Nanobody variants against 7,8-dihydroneopterin aldolase

A lysine projects from a helix at the heart of this site, offering a binder both a charged tip and a long hydrocarbon stem. It belongs to the target, 7,8-dihydroneopterin aldolase from Sporomusaceae. All the target–binder structures here are computed models, and the outcomes drawn from them are predictions rather than measurements.

Target sequence: MDSIRLQNMIFFGYHGALEAEQQIGQRFMLDAVLYLDLKSAGQSDDLRDTVNYADVYSVIKELVENRRFNLLEGLAEAIAQKILADFFIDKIDIVIRKPSAPVAGIFDYVEISITREKRK

Starting nanobody: EVQLVESGGGLVQPGGSLRLSCAASGFDFGYYDMHWVRQAPGKGLEWIGRISLVGLKFYAPSLKSLVTISRDNSKNTLYLQMNSLRAEDTATYYCVRESFEGGEFILDHWGQGTTVTVSS

Predicted starting complex, target first:
């Protein structure tokens, strides 16, 4: 299936269940994969036949920077539902990485990954 | 407290134009999708359209040539421009906020409405 990928978008936000996370904030890294048929746009060379990924980025940025969720799953769900509602795509993958997760241990990050499809 | 106050309704002749306003307060207006919905006397609710948090506009197919939704985030105000008004456009017009609740986007706050009467 054809796709457009927005890879490793970096934002500062205040998501998390712990008070310190909600007050101090941290960086979050996101991937979004938009699944849609790209053949029509490839044949026409016309912006009107594809999804404007700058607008997708803007929606994601607003949700990550200006909303607060206790769980990464909640943030990811809001992003997926909003993008599917606003844009003509069939399916979206959302990945969120949280490198400053409050877990005693040595690792790079905690990651969640969801896939959502447009309802028929 | 979330408040939405519509204004600009009144009596207008067929073929005329009217601009409705909705003053928003008690929340960060620019972070929310906003909707216009109307209800003709004795009828059900009819969705007119919405403007996304990043300014994308969506309209009911039957109304898209007759209405324009806009927003001014610096004034916390939503607008509905209506042109070529007809008797069937007589209705109470509601300003509505969309928010993310229980894992989905819903219409959570409604204004009291402003009444438009199209009559000669």
């Amino acid at each position: 299936m054809d796709s457009i990928r927005l890879q490793n978008m970096i934002f500062f936000g205040y998501h998390g269940a712990l008070e310190a996370e909600q007050q101090i904030g941290q960086r979050f890294m996101l991937d979004a994969v938009l699944y849609l048929d790209l053949k029509s746009a490839g044949q026409s060379d016309d912006l009107r036949d594809t999804v404007n990924y700058a607008d997708v980025y803007s929606v994601i940025k607003e949700l990550v920077e200006n909303r607060r969720f206790n769980l990464l799953e909640g943030l990811a769900e809001a992003i997926a539902q909003k993008i599917l509602a606003d844009f003509f795509i069939d399916k979206i993958d959302i990945v969120i990485r949280k490198p400053s997760a409050p877990v005693a241990g040595i690792f790079d990050y905690v990651e969640i990954s969801i896939t959502r499809e447009k309802r028929k | 407290e979330v408040q939405l106050v519509e204004s600009g309704g009144g009596l207008v002749q067929p073929g005329g134009s009217l601009r409705l306003s909705c003053a928003a307060s008690g929340f960060d207006f620019g972070y929310y999708d906003m909707h216009w919905v109307r209800q003709a006397p004795g009828k059900g609710l009819e969705w007119i359209g919405r403007i996304s948090l990043v300014g994308l506009k969506f309209y009911a197919p039957s109304l898209k040539s007759l209405v324009t939704i806009s927003r001014d985030n610096s004034k916390n105000t939503l607008y509905l421009q209506m042109n070529s008004l007809r008797a069937e456009d007589t209705a109470t017009y509601y300003c509505v906020r969309e928010s993310f609740e229980g894992g989905e986007f819903i219409l959570d706050h409604w204004g009291q409405g402003t009444t438009v009467t199209v009559s000669s």

Numbering runs sequentially along each chain, not by an antibody scheme. At the start, that lysine, K82, forms salt bridges with the binder's D33 and E98. Every replacement is made in one of the running best's three binding loops, CDR1 to CDR3.

1. What does F to Y at position 100 do in CDR3, where F100 rests against the target's F69, E77 and A78? Predicted affinity is about the same, and F100 stays. Y100 still meets F69 and A78, though not E77, so the added hydroxyl seems tolerated without being useful.

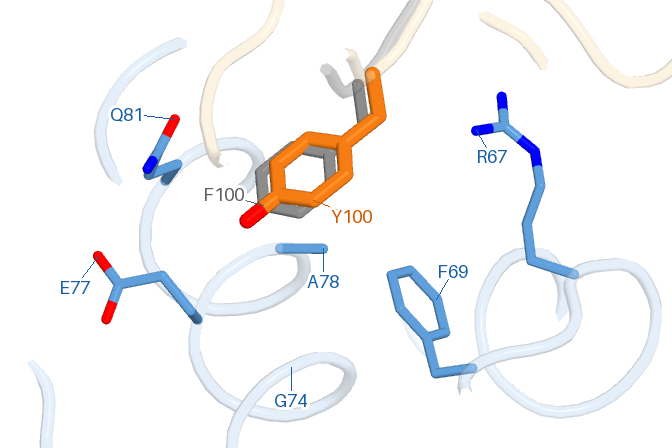
F to Y at position 100, with the old side chain gray, the new one orange and target residues, including F69, E77 and A78, blue. Throughout, dashed lines are the polar contacts of just the one model drawn; the discussion ignores those that don't recur across predictions.

2. How does D to F at position 33 fare together with F to E at position 58? D33 in CDR1 pairs with target K82, and F58 in CDR2 lies against target D86. Computed binding goes far down, and the pair is dropped. No reliable pose emerges. Losing a salt bridge and bringing another acid toward D86 could each be costly.

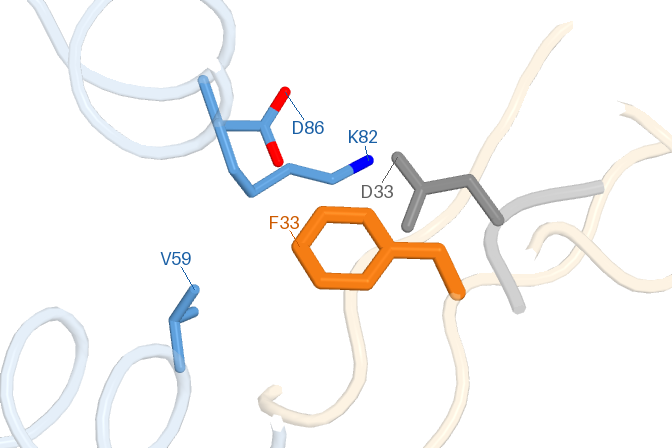
D to F at position 33, with target V59, K82 and D86.

3. What follows from S to K at position 52, a CDR2 serine that only grazes target D86? The predicted effect is strongly negative, so S52 remains. The binder has no dependable placement. Although lysine could in principle pair with D86, it may be too long for this spot or be repelled by target K82.

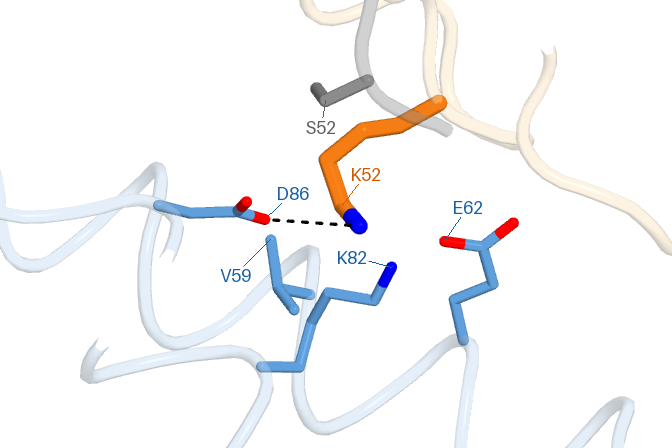
S to K at position 52, with target V59, E62, K82 and D86.

4. Does Y to F at position 32 matter in CDR1, where Y32 brushes target R67? Computed binding holds level, and Y32 is kept. F32 makes the same faint contact, suggesting that the hydroxyl contributes little here.

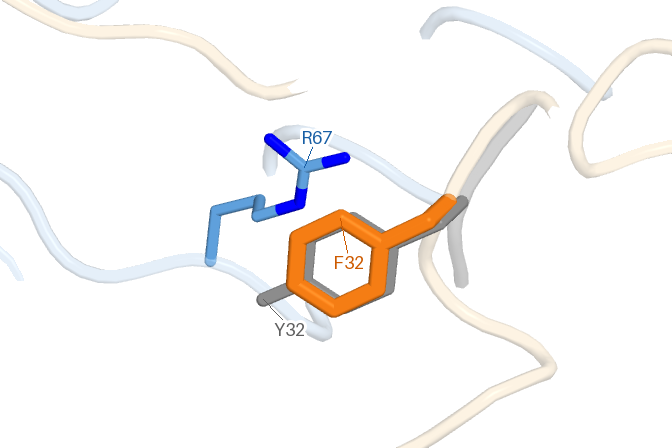
Y to F at position 32, beside target R67.

5. What comes of L to I at position 56, where the CDR2 leucine leans on target F87? Predicted affinity is lower, and L56 stays. I56 touches both F87 and target D55, but binder F100 loses contact with target E77. Branching closer to the backbone may subtly alter how the binder sits.

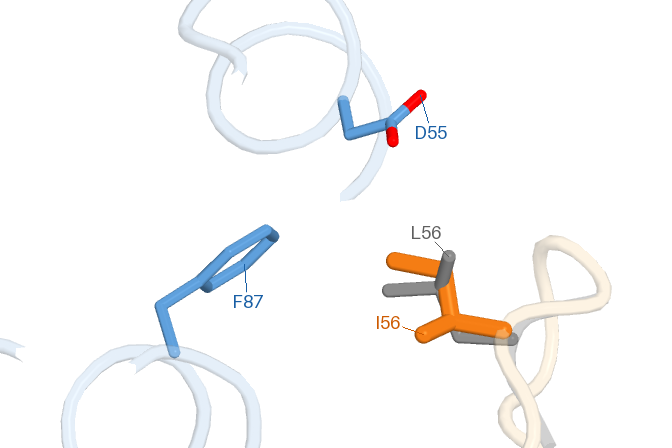
L to I at position 56, with target D55 and F87.

6. What happens with F to H at position 105, whose CDR3 ring lies across the target's A78, Q81 and K82? Computed binding goes down sharply, and the running best is unchanged. The modelled pose is too uncertain to assign contacts. A smaller, more polar ring probably covers this stretch of helix less well.

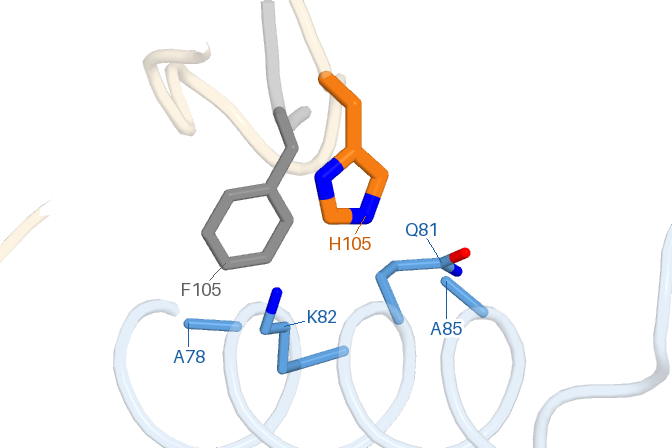
F to H at position 105, with target A78, Q81, K82 and A85.

7. How do D to R at position 33 and G to Q at position 103 act together? D33 bridges to target K82, while G103 in CDR3 makes a backbone hydrogen bond to target Q81. Predicted affinity is far lower, and neither is kept. No trustworthy pose is found. Arginine may repel K82 and glutamine may restrict the loop, but their effects cannot be separated.

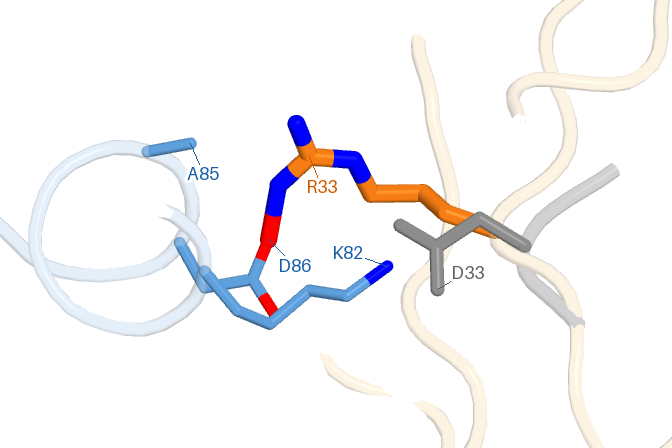
D to R at position 33, with target K82, A85 and D86.

8. What does F to Q at position 105 do to a design whose F105 covers target A78, Q81 and K82? The predicted effect is negative, so F105 remains. Q105 finds no lasting contact. Binder F100 trades target F69 and E77 for K82, and binder G103 loses its hydrogen bond to Q81. The ring at 105 apparently helps hold neighboring CDR3 residues in place.

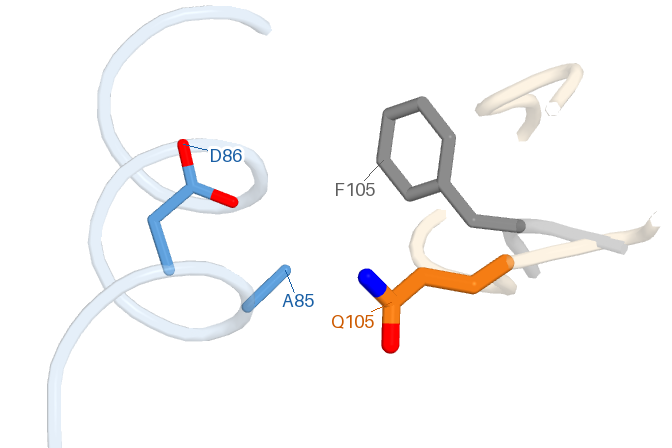
F to Q at position 105, with the old binder overlaid on the new pose and target A85 and D86 drawn.

9. What results from L to V at position 56 combined with F to Y at position 100? L56 touches target F87, and F100 touches target F69, E77 and A78. Computed binding goes down, and both are set aside. The pose is unreliable. Since Y100 alone makes little difference, the shorter valine is the likelier cause, though it is not tested by itself.

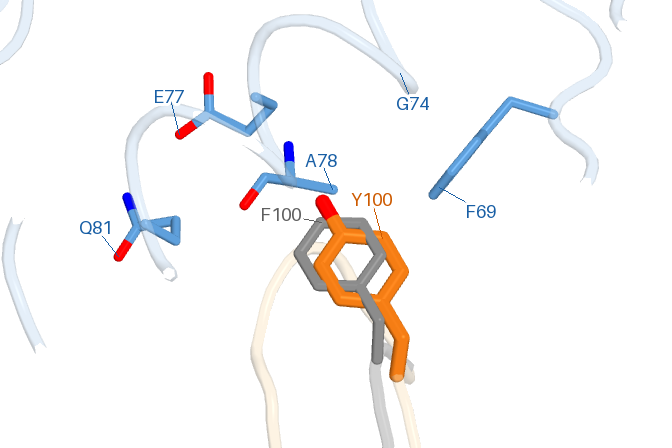
F to Y at position 100, with target F69, E77 and A78 among the residues drawn.

10. How does F to W at position 105 fare at the contact with target A78, Q81 and K82? Predicted affinity is far higher, and this becomes the running best. W105 keeps those partners, reaches target L63 and R67, and hydrogen-bonds to the backbone of A78. The broad indole likely fills the space more fully, and its NH is a donor that phenylalanine lacks.

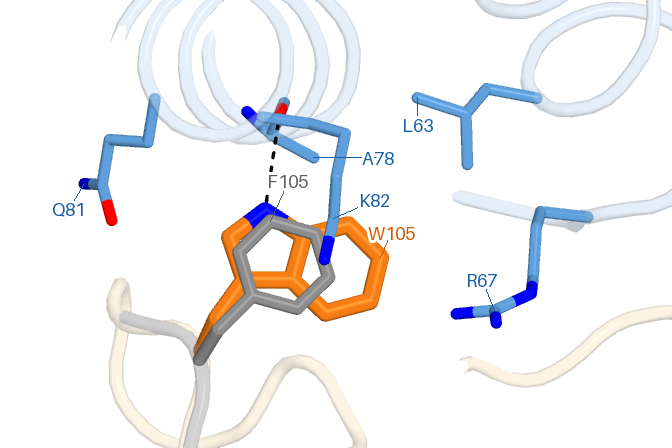
F to W at position 105, with target L63, R67, A78, Q81 and K82.

11. What about L to H at position 53 with E to S at position 104? L53 in CDR2 sits against target E62, and E104 in CDR3 skims target Q81. The predicted effect is strongly negative, and the pair is discarded. H53 adds a hydrogen bond to E62, and S104 still skims Q81. However, binder Y32 and V54 lose their packing against target R67 and V59, respectively. Polarity at 53 or the lost charge at 104 could be responsible.

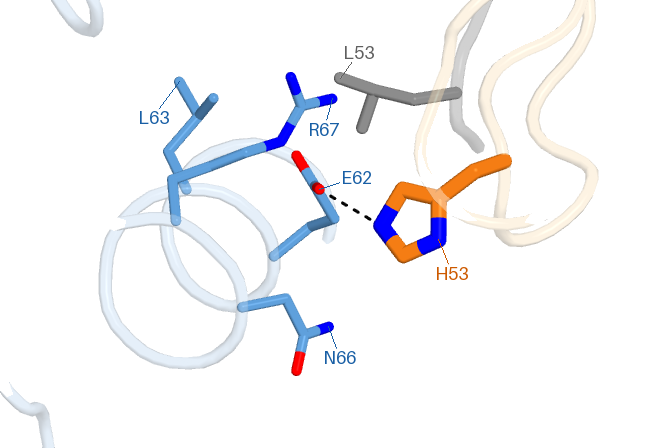
L to H at position 53, with target E62, L63, N66 and R67.

12. What is the effect of G to K at position 103, where glycine makes a backbone hydrogen bond to target Q81? Computed binding goes down, so G103 stays. K103 keeps that bond, and the contacts do not explain the decline. The loop may favor a backbone shape that glycine adopts more easily.

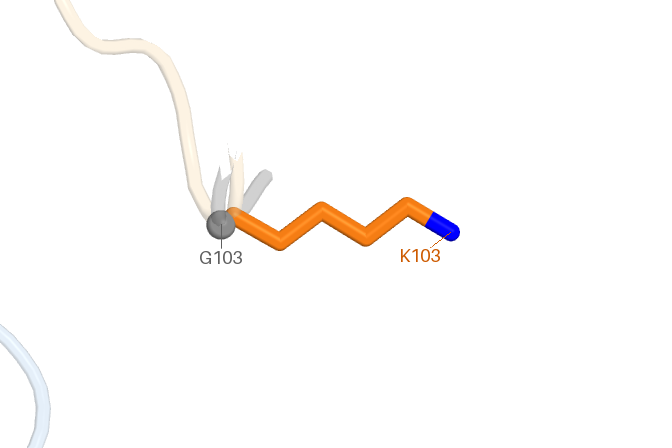
G to K at position 103, with no target residue near enough to draw.

13. What does L to F at position 53 change, given that L53 rests on target E62? The predicted effect is positive, and F53 joins the running best. The ring meets target V59, L63 and K82 as well as E62. Meanwhile, target R67 packs against binder Y31 in place of Y32 and W105. A larger nonpolar face probably suits the aliphatic side chains and the lysine stem gathered here.

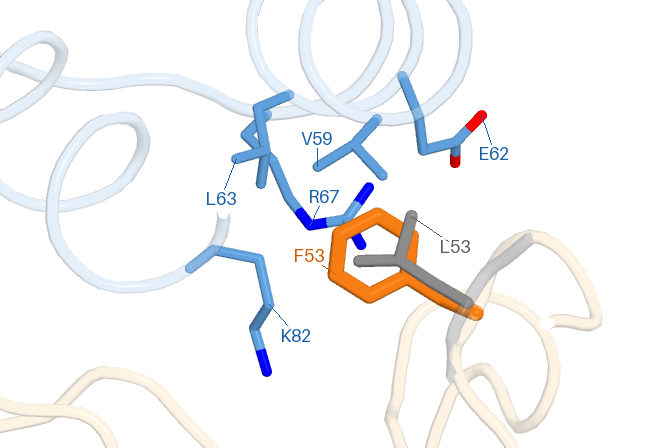
L to F at position 53, with target V59, E62, L63, R67 and K82.

14. What comes of D to T at position 28 in CDR1 with S to D at position 99 in CDR3, when neither old residue steadily touches the target? Computed binding goes up, and both are carried forward. T28 makes no steady contact either, while D99 forms a salt bridge with target R67, whose packing returns from binder Y31 to Y32 and W105. The new charge pair is a plausible reason, but neither replacement is tested alone.

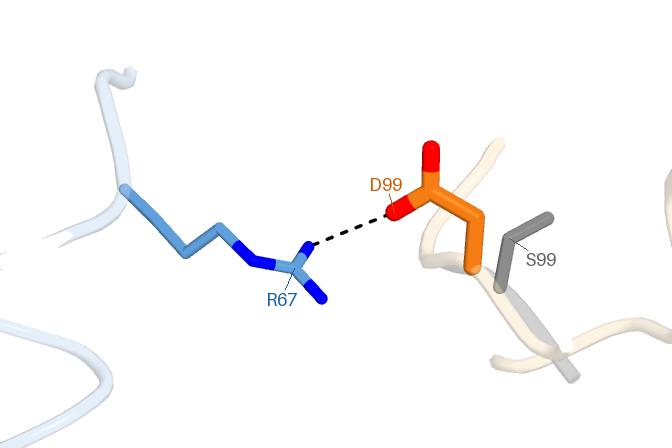
S to D at position 99, beside target R67.

15. How does the design respond to W to K at position 105, where W105 contacts target L63, R67, A78, Q81 and K82? Predicted affinity is much lower, and W105 is retained. K105 has no stable partner and the pose shifts. Among other rearrangements, binder E98 loses its salt bridge to K82, and binder R50 its hydrogen bond to target A85. A flexible cation seems a poor substitute for a broad ring near two basic target residues.

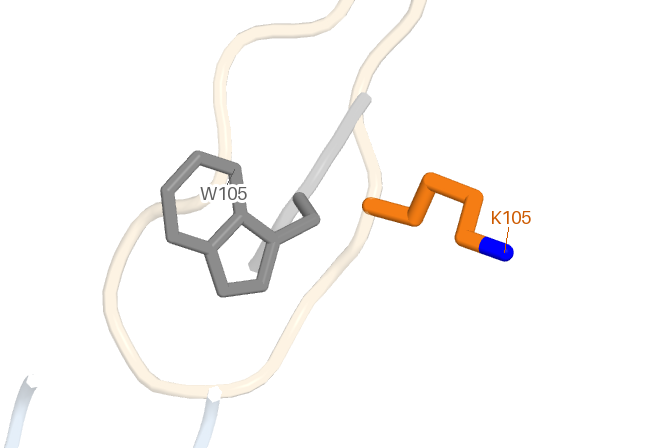
W to K at position 105, with the old binder overlaid on the new pose and no target residue near enough to draw.

16. What does I to V at position 106 do at a CDR3 residue with no persistent target contact? The predicted effect is about neutral, and I106 stays. V106 likewise has no steady partner, so the missing methyl group probably matters little to the interface.

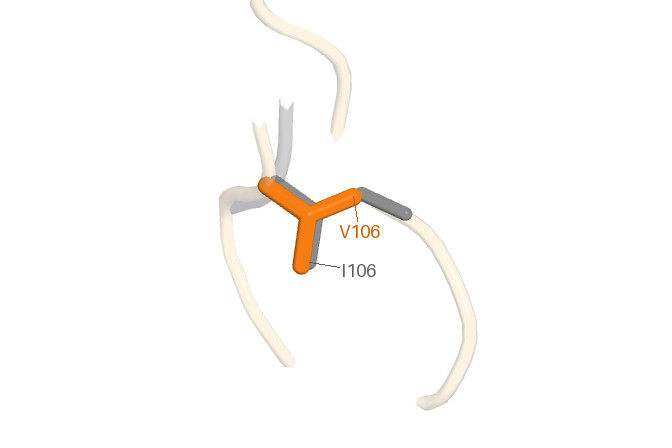
I to V at position 106, with no target residue within drawing range.

17. What follows from V to I at position 54, where the CDR2 valine touches target S58, V59 and E62? Predicted affinity is essentially unchanged, and V54 remains. I54 keeps S58 and V59 and exchanges E62 for target D55, apparently an even trade.

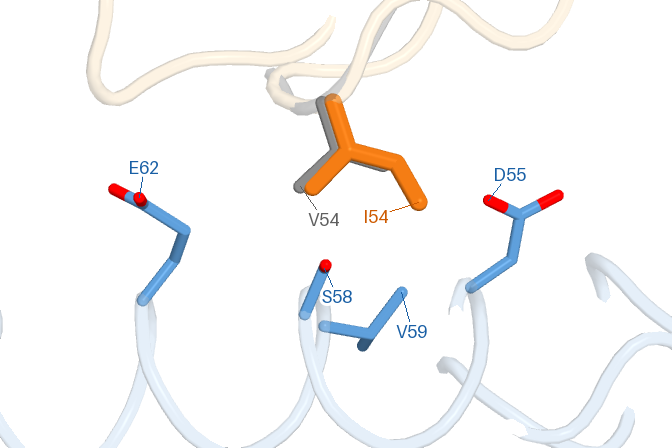
V to I at position 54, with target D55, S58, V59 and E62.

The overall best is the design from trial 14, which differs from the start by T28, F53, D99 and W105. Its predicted affinity is far higher than that of the starting nanobody, and its interface is modelled with confidence.

Final sequence: EVQLVESGGGLVQPGGSLRLSCAASGFTFGYYDMHWVRQAPGKGLEWIGRISFVGLKFYAPSLKSLVTISRDNSKNTLYLQMNSLRAEDTATYYCVREDFEGGEWILDHWGQGTTVTVSS

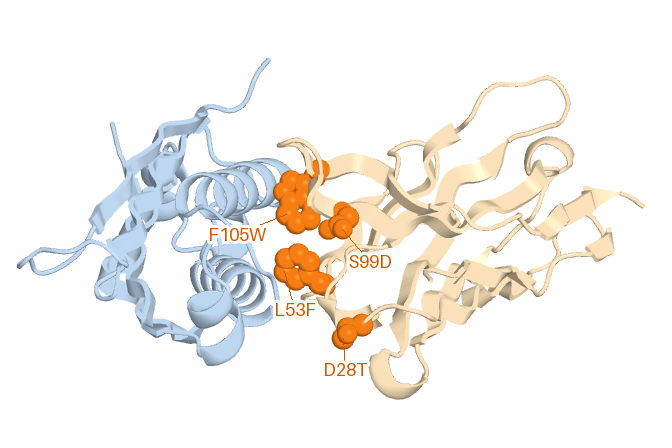
The whole final complex, with the target pale blue, the binder pale orange and the side chains that differ from the start as orange spheres.

Against this target, the predictions favor large aromatic side chains around K82, supported by matching charges. Tryptophan at binder position 105 spans target L63, A78, Q81 and K82 and donates a hydrogen bond to the helix backbone. Phenylalanine at 53 covers target V59, E62, L63 and K82. Binder acids at 33 and 98 pair with K82, and binder R50 pairs with target D86. An acid at 99 pairs with target R67, although its predicted benefit is seen only alongside T28.

Elsewhere on the binder, the models favor leucine at 56 against target F87 and glycine at 103 beside target Q81. They accept F or Y at 32 and 100, and V or I at 54 and 106. They disfavor H, Q or K at 105, lysine at 52 or 103, and isoleucine at 56. Removing the acid at 33, or placing histidine at 53 or valine at 56, also looks unfavorable, though that evidence comes only from paired replacements.